The starting design is a nanobody that sits against a helix and the neighbouring loops of its target, a dinitrogenase iron-molybdenum cofactor biosynthesis domain-containing protein from Bacillota.

Target: MNIAVAADGQNLNSEVSEQFNSCNYLLIVNMNNSNIIAIKNGDDLSEEKLANEVINYDCEAIITGKLNSTAFEILTAACVTRYFGVGYSVETALNLMEQQLLKYIKNPEGTDKCEGHHHKH

Starting nanobody: EVQLVESGGGLVQTGGSLRLSCTASGSTFSLMNFGWYRQVPGTQYELVAGIIYDGRTQYEDSVKGRFTISRDNAKNTLYLQMNSLKPEDTGMYYCAGAPTGSRTRSWGQGTQVTVSS

Predicted structure:
Amino acid sequence: MNIAVAADGQNLNSEVSEQFNSCNYLLIVNMNNSNIIAIKNGDDLSEEKLANEVINYDCEAIITGKLNSTAFEILTAACVTRYFGVGYSVETALNLMEQQLLKYIKNPEGTDKCEGHHHKH
Amino acid sequence: EVQLVESGGGLVQTGGSLRLSCTASGSTFSLMNFGWYRQVPGTQYELVAGIIYDGRTQYEDSVKGRFTISRDNAKNTLYLQMNSLKPEDTGMYYCAGAPTGSRTRSWGQGTQVTVSS
């Protein structure tokens, strides 16, 4: 089972990033063996490409800070569960997810306001 | 290992209030994360409210604004204040808790909440 974590560093002691698209690394954590793949967020990666990496590694969930509508829609369409983990280390956030105590990210900034109803057509 | 005992359940009319308590023993209460869970007959457990060691809380959408989870570290007691109760809140309520880093949670035996029309 793979879990993605948007992080400010490469290891379990790193902090969860406050924003998905500006994280320093996307970590892919295998919960069975604790292996970590660290994907550097460089100038050549868009928010869309970062979200696709989560899907490419078959992640069941992501732990992150703020998700913009592009990443939110991509991850939701791929059935990737989204958790808000700001204020915790990667290791702590993963454990809180397992304890079912992290909040879901249900609404990205600015996507679910009345505009959605105004534009249904 | 920690032992958890729930109390405060009972029968209440729609719109009424109940306060559930969960007393913990045998562990360092202030370092633990806790949740209140409920089971409606024929369903799986669902998290109603959670509180993390740092005081952050989370609530299931249907109870947000009506229920409040809190903790009193001096009394080793977790609370769930339930206001504006509805018949759909009927169920067996459990507290569960574990320190951060644990993969195993301790569970209480449950307390019944019944909300009549």

Numbering is sequential along each chain rather than by an antibody scheme. The binder's CDR2 covers target Tyr88 and the loop from Gln100 to Lys103, while CDR1 and CDR3 meet the helix around target Asn95 and Gln99. Framework Asp61 forms a salt bridge with target Lys106.

All structures and binding outcomes here come from computation, not experiment. Each step makes substitutions in the template, the best nanobody so far, and is compared with it.

## Step 1

Q: Asn33 in CDR1 hydrogen-bonds to target Gln99 and rests on Leu101, while CDR2's Ile51 and Thr57 graze target Leu101 and Lys103 respectively. What do Asn33Trp, Ile51Met and Thr57Glu do?

A: Predicted affinity decreases sharply, and no reliable pose emerges. Tryptophan may be too bulky at 33, though any of the three could be responsible.

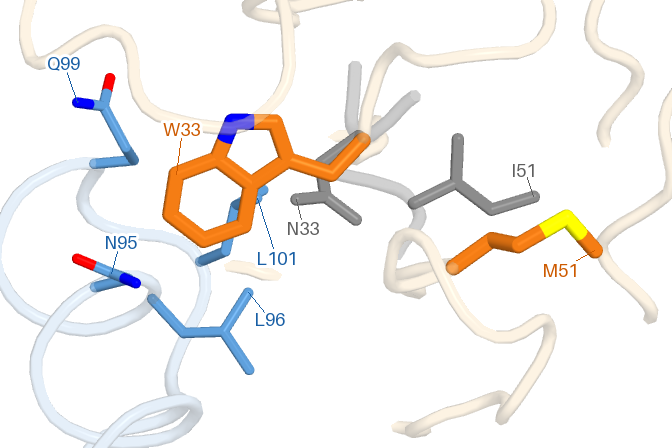
Asn33Trp and Ile51Met near target Gln99 and Leu101, with old side chains gray, new ones orange and target residues blue. Throughout, dashed lines are the polar contacts of just the one model drawn; the text counts only contacts that most of the models share.

## Step 2

Q: In CDR2, Ile52 lies against target Tyr88, Leu96 and Leu101. Gln58 hydrogen-bonds to the target backbone from Gln100 to Leu102 and leans on Lys103. How do Ile52Leu and Gln58Trp fare?

A: The variant is predicted to bind far worse and cannot be placed with confidence. An indole may crowd the target loop, and leucine's different branching may fit the hydrophobic patch poorly.

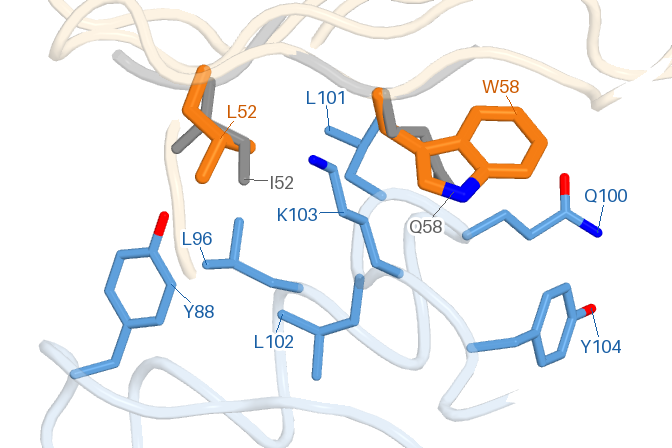
Gln58Trp and Ile52Leu, superimposed on the template, near target Tyr88 and Leu101.

## Step 3

Q: Gln58 bonds to the target loop's backbone, and CDR3's Arg103 forms a salt bridge with target Glu98. What follows from Gln58Glu and Arg103Asn?

A: The pair is expected to reduce affinity, and the pose is uncertain. Glutamate may bring unwelcome charge near backbone carbonyls, while asparagine cannot form the salt bridge.

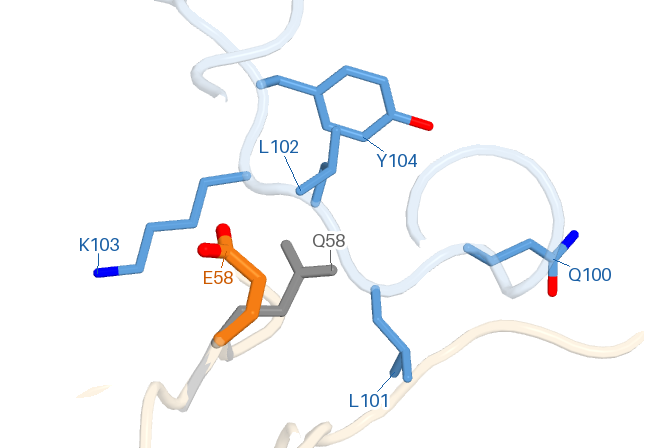
Gln58Glu, superimposed on the template, beside target Gln100 to Tyr104.

## Step 4

Q: Thr57 brushes target Lys103, and the backbone of CDR3's Gly101 bonds to target Asn95. What about Thr57Val and Gly101Thr?

A: Predicted affinity is essentially unchanged, so the template stays. Val57 remains peripheral. Thr101 only grazes target Asn95, but the backbone of binder Thr100 takes up that bond, which may compensate.

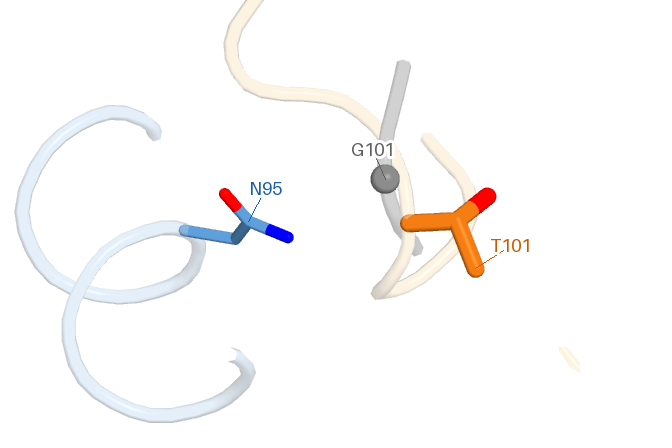
Gly101Thr beside target Asn95.

## Step 5

Q: CDR2's Asp54 hydrogen-bonds to target Tyr88 and lies against it, while Gln58 holds the target loop. What happens with Asp54Leu and Gln58Tyr?

A: The modelled interface deteriorates severely, leaving no dependable pose. Leucine cannot accept a hydrogen bond from Tyr88, and another ring at 58 may be too large.

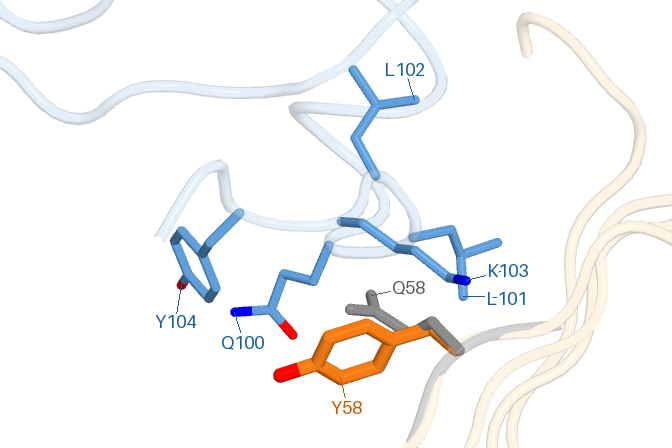
Gln58Tyr, superimposed on the template, beside target Gln100 to Tyr104.

## Step 6

Q: Ile52 and Asp54 both press on target Tyr88, and Tyr53 skims target Tyr88 and Thr92. What do Ile52Leu, Tyr53Lys and Asp54Thr do?

A: Predicted affinity decreases, and the placement is unclear. Reshaping three adjacent residues probably disturbs the fit around Tyr88.

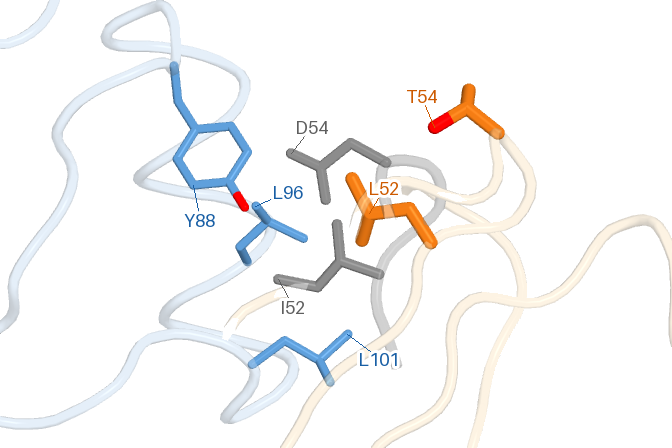
Ile52Leu and Asp54Thr near target Tyr88, Leu96 and Leu101.

## Step 7

Q: Tyr53 lightly touches target Tyr88 and Thr92, and Gly101 bonds to target Asn95. How do Tyr53His and Gly101Arg compare?

A: The variant is predicted to bind about as well and is not kept. In a shifted pose, Arg101 retains the backbone bond and adds a salt bridge to target Glu91. His53 makes no lasting contact, and binder Ile52 and Asp54 loosen their hold on target Tyr88, so gains and losses may cancel.

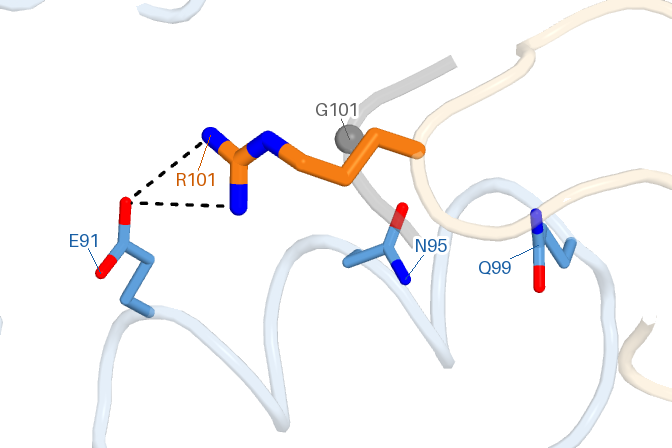
Gly101Arg near target Glu91, Asn95 and Gln99.

## Step 8

Q: In CDR3, Ala98 grazes target Gln99, and Arg105 hydrogen-bonds to Gln100 and the Gln99 backbone of the target. What comes of Ala98Gly and Arg105Leu?

A: The modelled interface improves, making this the template. Gly98 still hardly touches, but Leu105 nestles against target Gln99 and Leu101. The pose shifts, bringing framework Tyr37 and Leu47 onto the target loop while Asp54 loses its bond to target Tyr88. Smaller residues may let the framework approach, though neither substitution is tested alone.

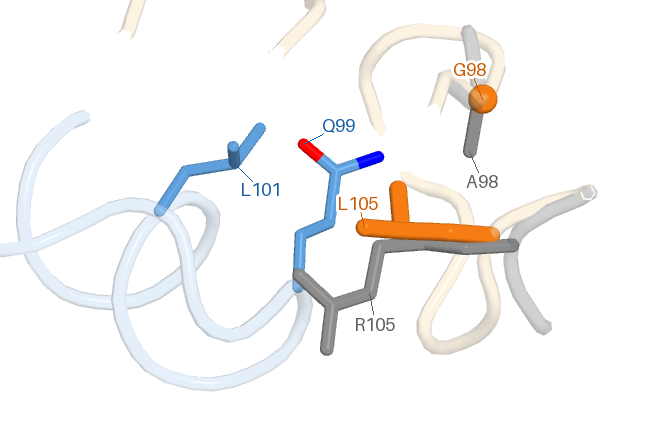
Arg105Leu and Ala98Gly near target Gln99 and Leu101, with both designs superimposed.

## Step 9

Q: CDR3's Thr100 now brushes target Asn95 and Gln99, and Ser102 bonds to both through its backbone. What do Thr100Pro and Ser102Gly do?

A: Predicted affinity holds level, and the template stays. Pro100 grazes target Asn95 and Gly102 keeps the backbone bonds, suggesting that the serine hydroxyl is dispensable.

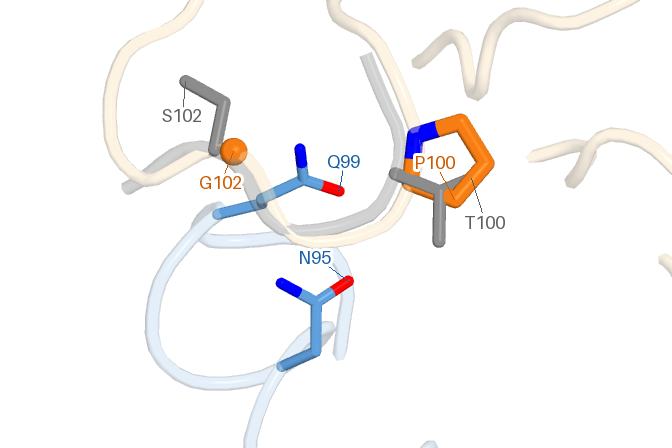
Ser102Gly and Thr100Pro near target Asn95 and Gln99.

## Step 10

Q: CDR2's Arg56 bonds to the backbone of target Gly87 and lies on Tyr88, while Gly98 skims target Gln99. What about Arg56Ile and Gly98Thr?

A: This variant is predicted to bind worse. Ile56 keeps the Tyr88 contact but has no side-chain hydrogen-bond donor. Thr98 presses on target Gln99 and may displace CDR3, since binder Gly101 loses its bond to target Asn95.

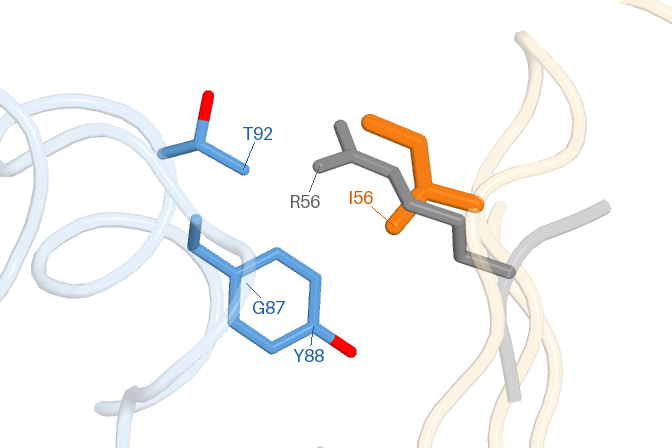
Arg56Ile near target Gly87, Tyr88 and Thr92.

## Step 11

Q: Asn33 now touches target Leu96 and bonds to Gln99. Gln58 bonds to the target backbone at Phe84 and Lys103 and lies against Leu102 and Lys103. How do Asn33Ser and Gln58Ile fare?

A: Predicted affinity increases, and both carry forward. Ser33 makes only faint contact, while Ile58 rests on target Leu101 and Lys103. The pose shifts again, and the backbones of framework Tyr45 and Leu47 bond to target Gln100. A compact hydrophobic residue plausibly suits this leucine-bearing loop, though serine may share the credit.

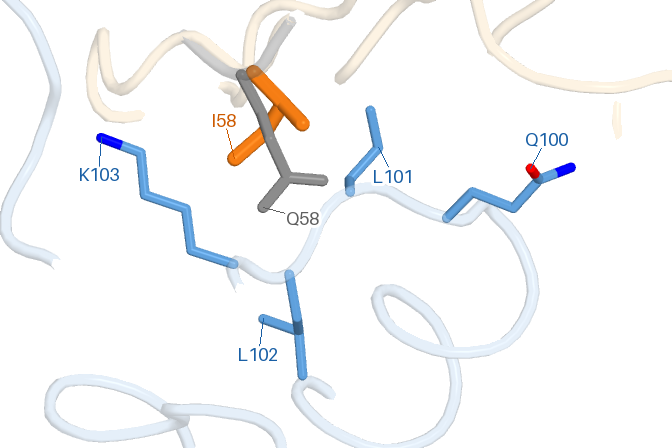
Gln58Ile beside target Gln100 to Lys103, with both designs superimposed.

## Step 12

Q: In CDR3, Pro99 has no lasting contact, Thr100's backbone bonds to target Asn95, and Ser102 grazes target Asn95 and Gln99. What follows from Pro99Leu, Thr100Ala and Ser102Ala?

A: Together they are expected to reduce affinity greatly, with no trustworthy pose. Proline restricts the backbone, so its loss may unsettle CDR3.

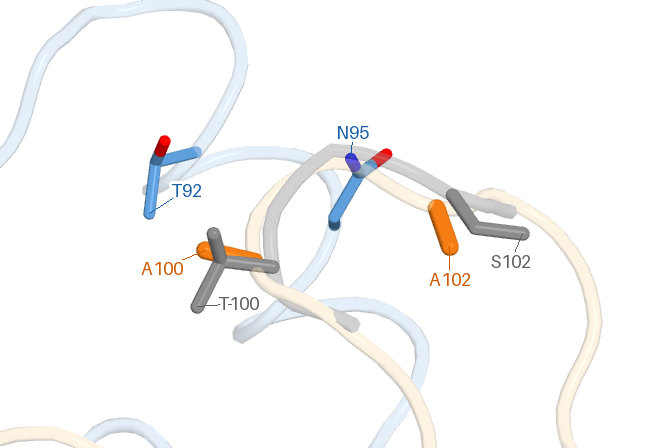
Thr100Ala and Ser102Ala, superimposed on the template, near target Thr92 and Asn95.

## Step 13

Q: CDR2's Gly50 brushes target Leu101, and Asp54 again bonds to target Tyr88. What do Gly50Arg and Asp54Glu do?

A: Predicted affinity decreases steeply, and the pose is unresolved. Arginine may not fit where glycine sat, and glutamate keeps the charge but may overshoot Tyr88.

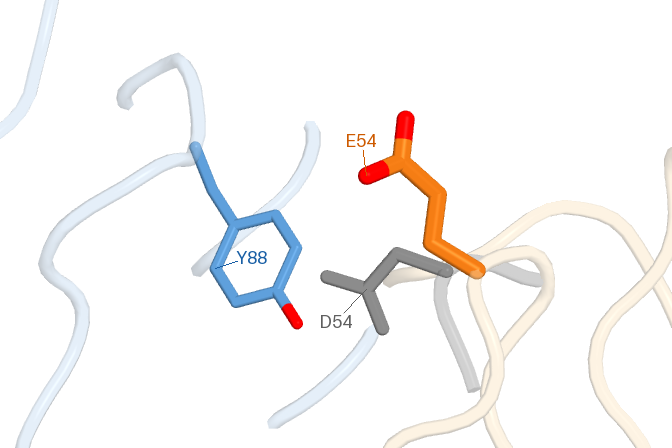
Asp54Glu, superimposed on the template, beside target Tyr88.

## Step 14

Q: CDR1's Phe34 grazes target Leu101. Asp54 and Arg56 hydrogen-bond to target Tyr88, and Arg56 also to the Val86 backbone. What about Phe34Val, Asp54Leu and Arg56Ile?

A: The design is predicted to bind much worse and finds no convincing placement. It removes the polar grip around Tyr88, and valine may also underfill the nanobody's core.

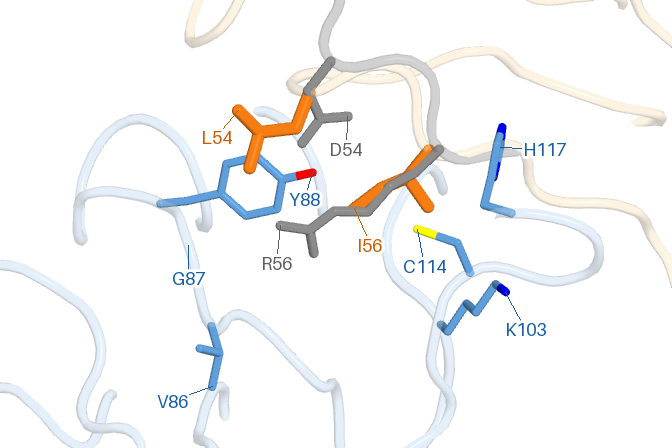
Arg56Ile and Asp54Leu, superimposed on the template, near target Val86 to Tyr88.

## Step 15

Q: Arg56 holds target Val86 and Tyr88, Arg103 skims target Ser34 and Asn95, and Leu105 rests on target Gln99. What comes of Arg56Tyr, Arg103Ser and Leu105Ser?

A: The modelled interface deteriorates markedly, without a reliable pose. Tyrosine probably cannot reproduce arginine's bonds, and serine at 105 offers little packing surface.

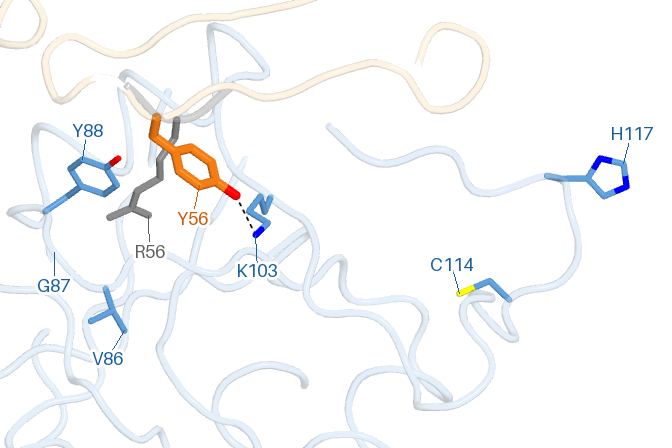
Arg56Tyr near target Val86 to Tyr88.

## Step 16

Q: CDR1's Leu31 has no lasting contact, Thr100 bonds to target Asn95, and Ser102 grazes the target helix. How do Leu31Lys, Thr100Ala and Ser102Ala fare?

A: The combination is expected to enhance affinity and becomes the template. Lys31 and Ala100 make no persistent contact, but the backbones of Gly101 and Ala102 bond to target Asn95 and Gln99 respectively, and Ile58 also reaches target Leu102. Small side chains may help CDR3 settle. Step 12 has the same alanines, which points to Pro99Leu as its problem, although Lys31 also differs.

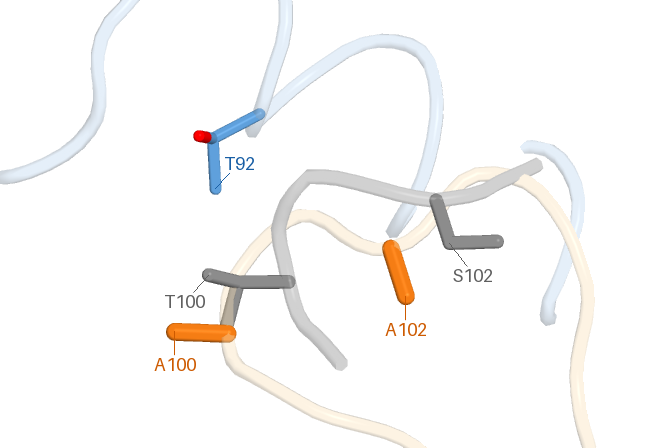
Ser102Ala and Thr100Ala near target Thr92.

## Step 17

Q: Ile58 lies along target Leu101 to Lys103, and Ala102's backbone bonds to target Gln99. What do Ile58Phe and Ala102Asn do?

A: Predicted affinity decreases heavily, and no clear pose remains. Every aromatic tried at 58 accompanies a large loss, suggesting limited room, though asparagine may also crowd the helix.

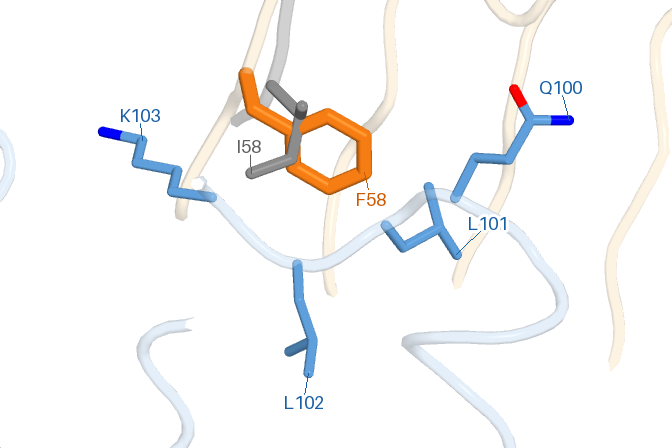
Ile58Phe, superimposed on the template, beside target Gln100 to Lys103.

## Step 18

Q: Ser33 brushes target Leu96 and Leu101, Gly101 bonds to target Asn95, and Leu105 rests on target Gln99. What about Ser33His, Gly101Asn and Leu105Val?

A: The result is predicted to bind far worse. Yet His33 presses on both target leucines and bonds to Gln99, Val105 keeps its contact, and binder Arg103 regains its salt bridge. Asn101 and Ala102 lose their backbone bonds, but Ala100 gains one, so the contacts do not explain so large a drop.

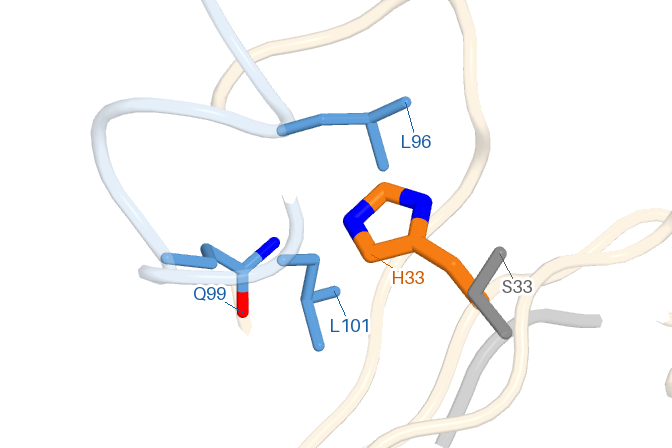
Ser33His near target Leu96, Gln99 and Leu101.

## Step 19

Q: Ile51 grazes target Leu101, and Arg103 skims target Asn95 and Gln99. What follows from Ile51Ser and Arg103Asn?

A: The modelled interface deteriorates drastically, leaving the pose uncertain. Such light contacts hardly account for this; Ile51 may support CDR2 from within.

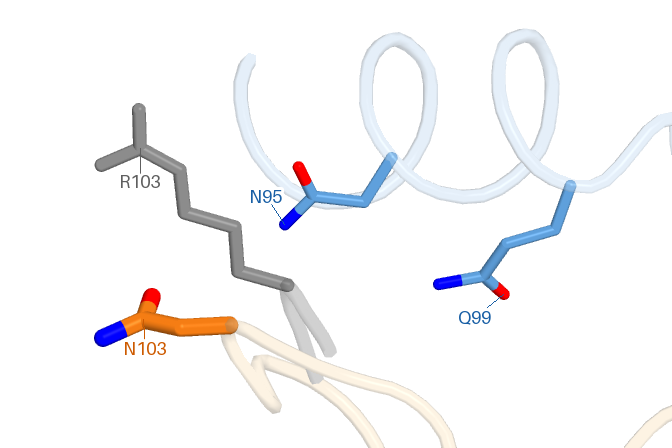
Arg103Asn, superimposed on the template, near target Asn95 and Gln99.

## What this target wants

The best design comes from step 16 and is predicted to bind far better than the start, with a confidently modelled interface. It carries Leu31Lys, Asn33Ser, Gln58Ile, Ala98Gly, Thr100Ala, Ser102Ala and Arg105Leu.

Final nanobody: EVQLVESGGGLVQTGGSLRLSCTASGSTFSKMSFGWYRQVPGTQYELVAGIIYDGRTIYEDSVKGRFTISRDNAKNTLYLQMNSLKPEDTGMYYCAGGPAGARTLSWGQGTQVTVSS

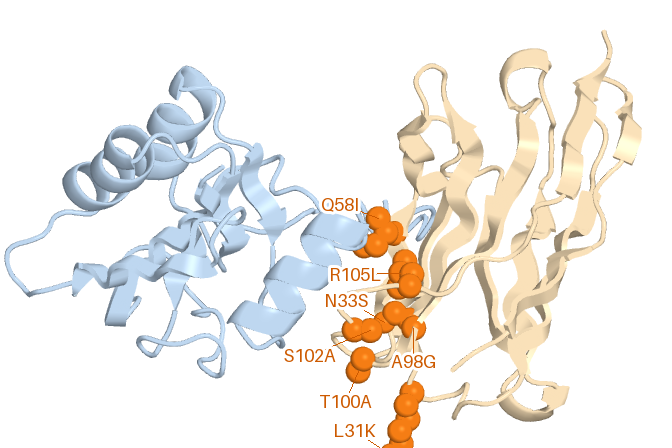
The final complex, with the target pale blue, the binder pale orange and side chains that differ from the start as orange spheres.

Because substitutions come in groups, preferences at single positions are inferences. Around target Tyr88, the predictions favor packing from binder Ile52 and Tyr53, with hydrogen bonds from Asp54 and Arg56. Along the target's Gln99 to Lys103 stretch, they favor aliphatic residues at binder positions 47, 58 and 105, supported by hydrogen bonds from Tyr37 and the Tyr45 and Leu47 backbones. Binder Asp61 pairs with target Lys106, although binder Lys64 puts a like charge nearby.

Against the target helix, the predictions favor small residues at binder positions 33, 98, 100 and 102, with the CDR3 backbone bonding to target Asn95 and Gln99. They disfavor rings at 33 or 58, a bulky residue at 50, and replacing Ile52, Asp54 or Arg56. Binder Ile51, Pro99 and Arg103 also appear best kept, despite touching the target little or not at all.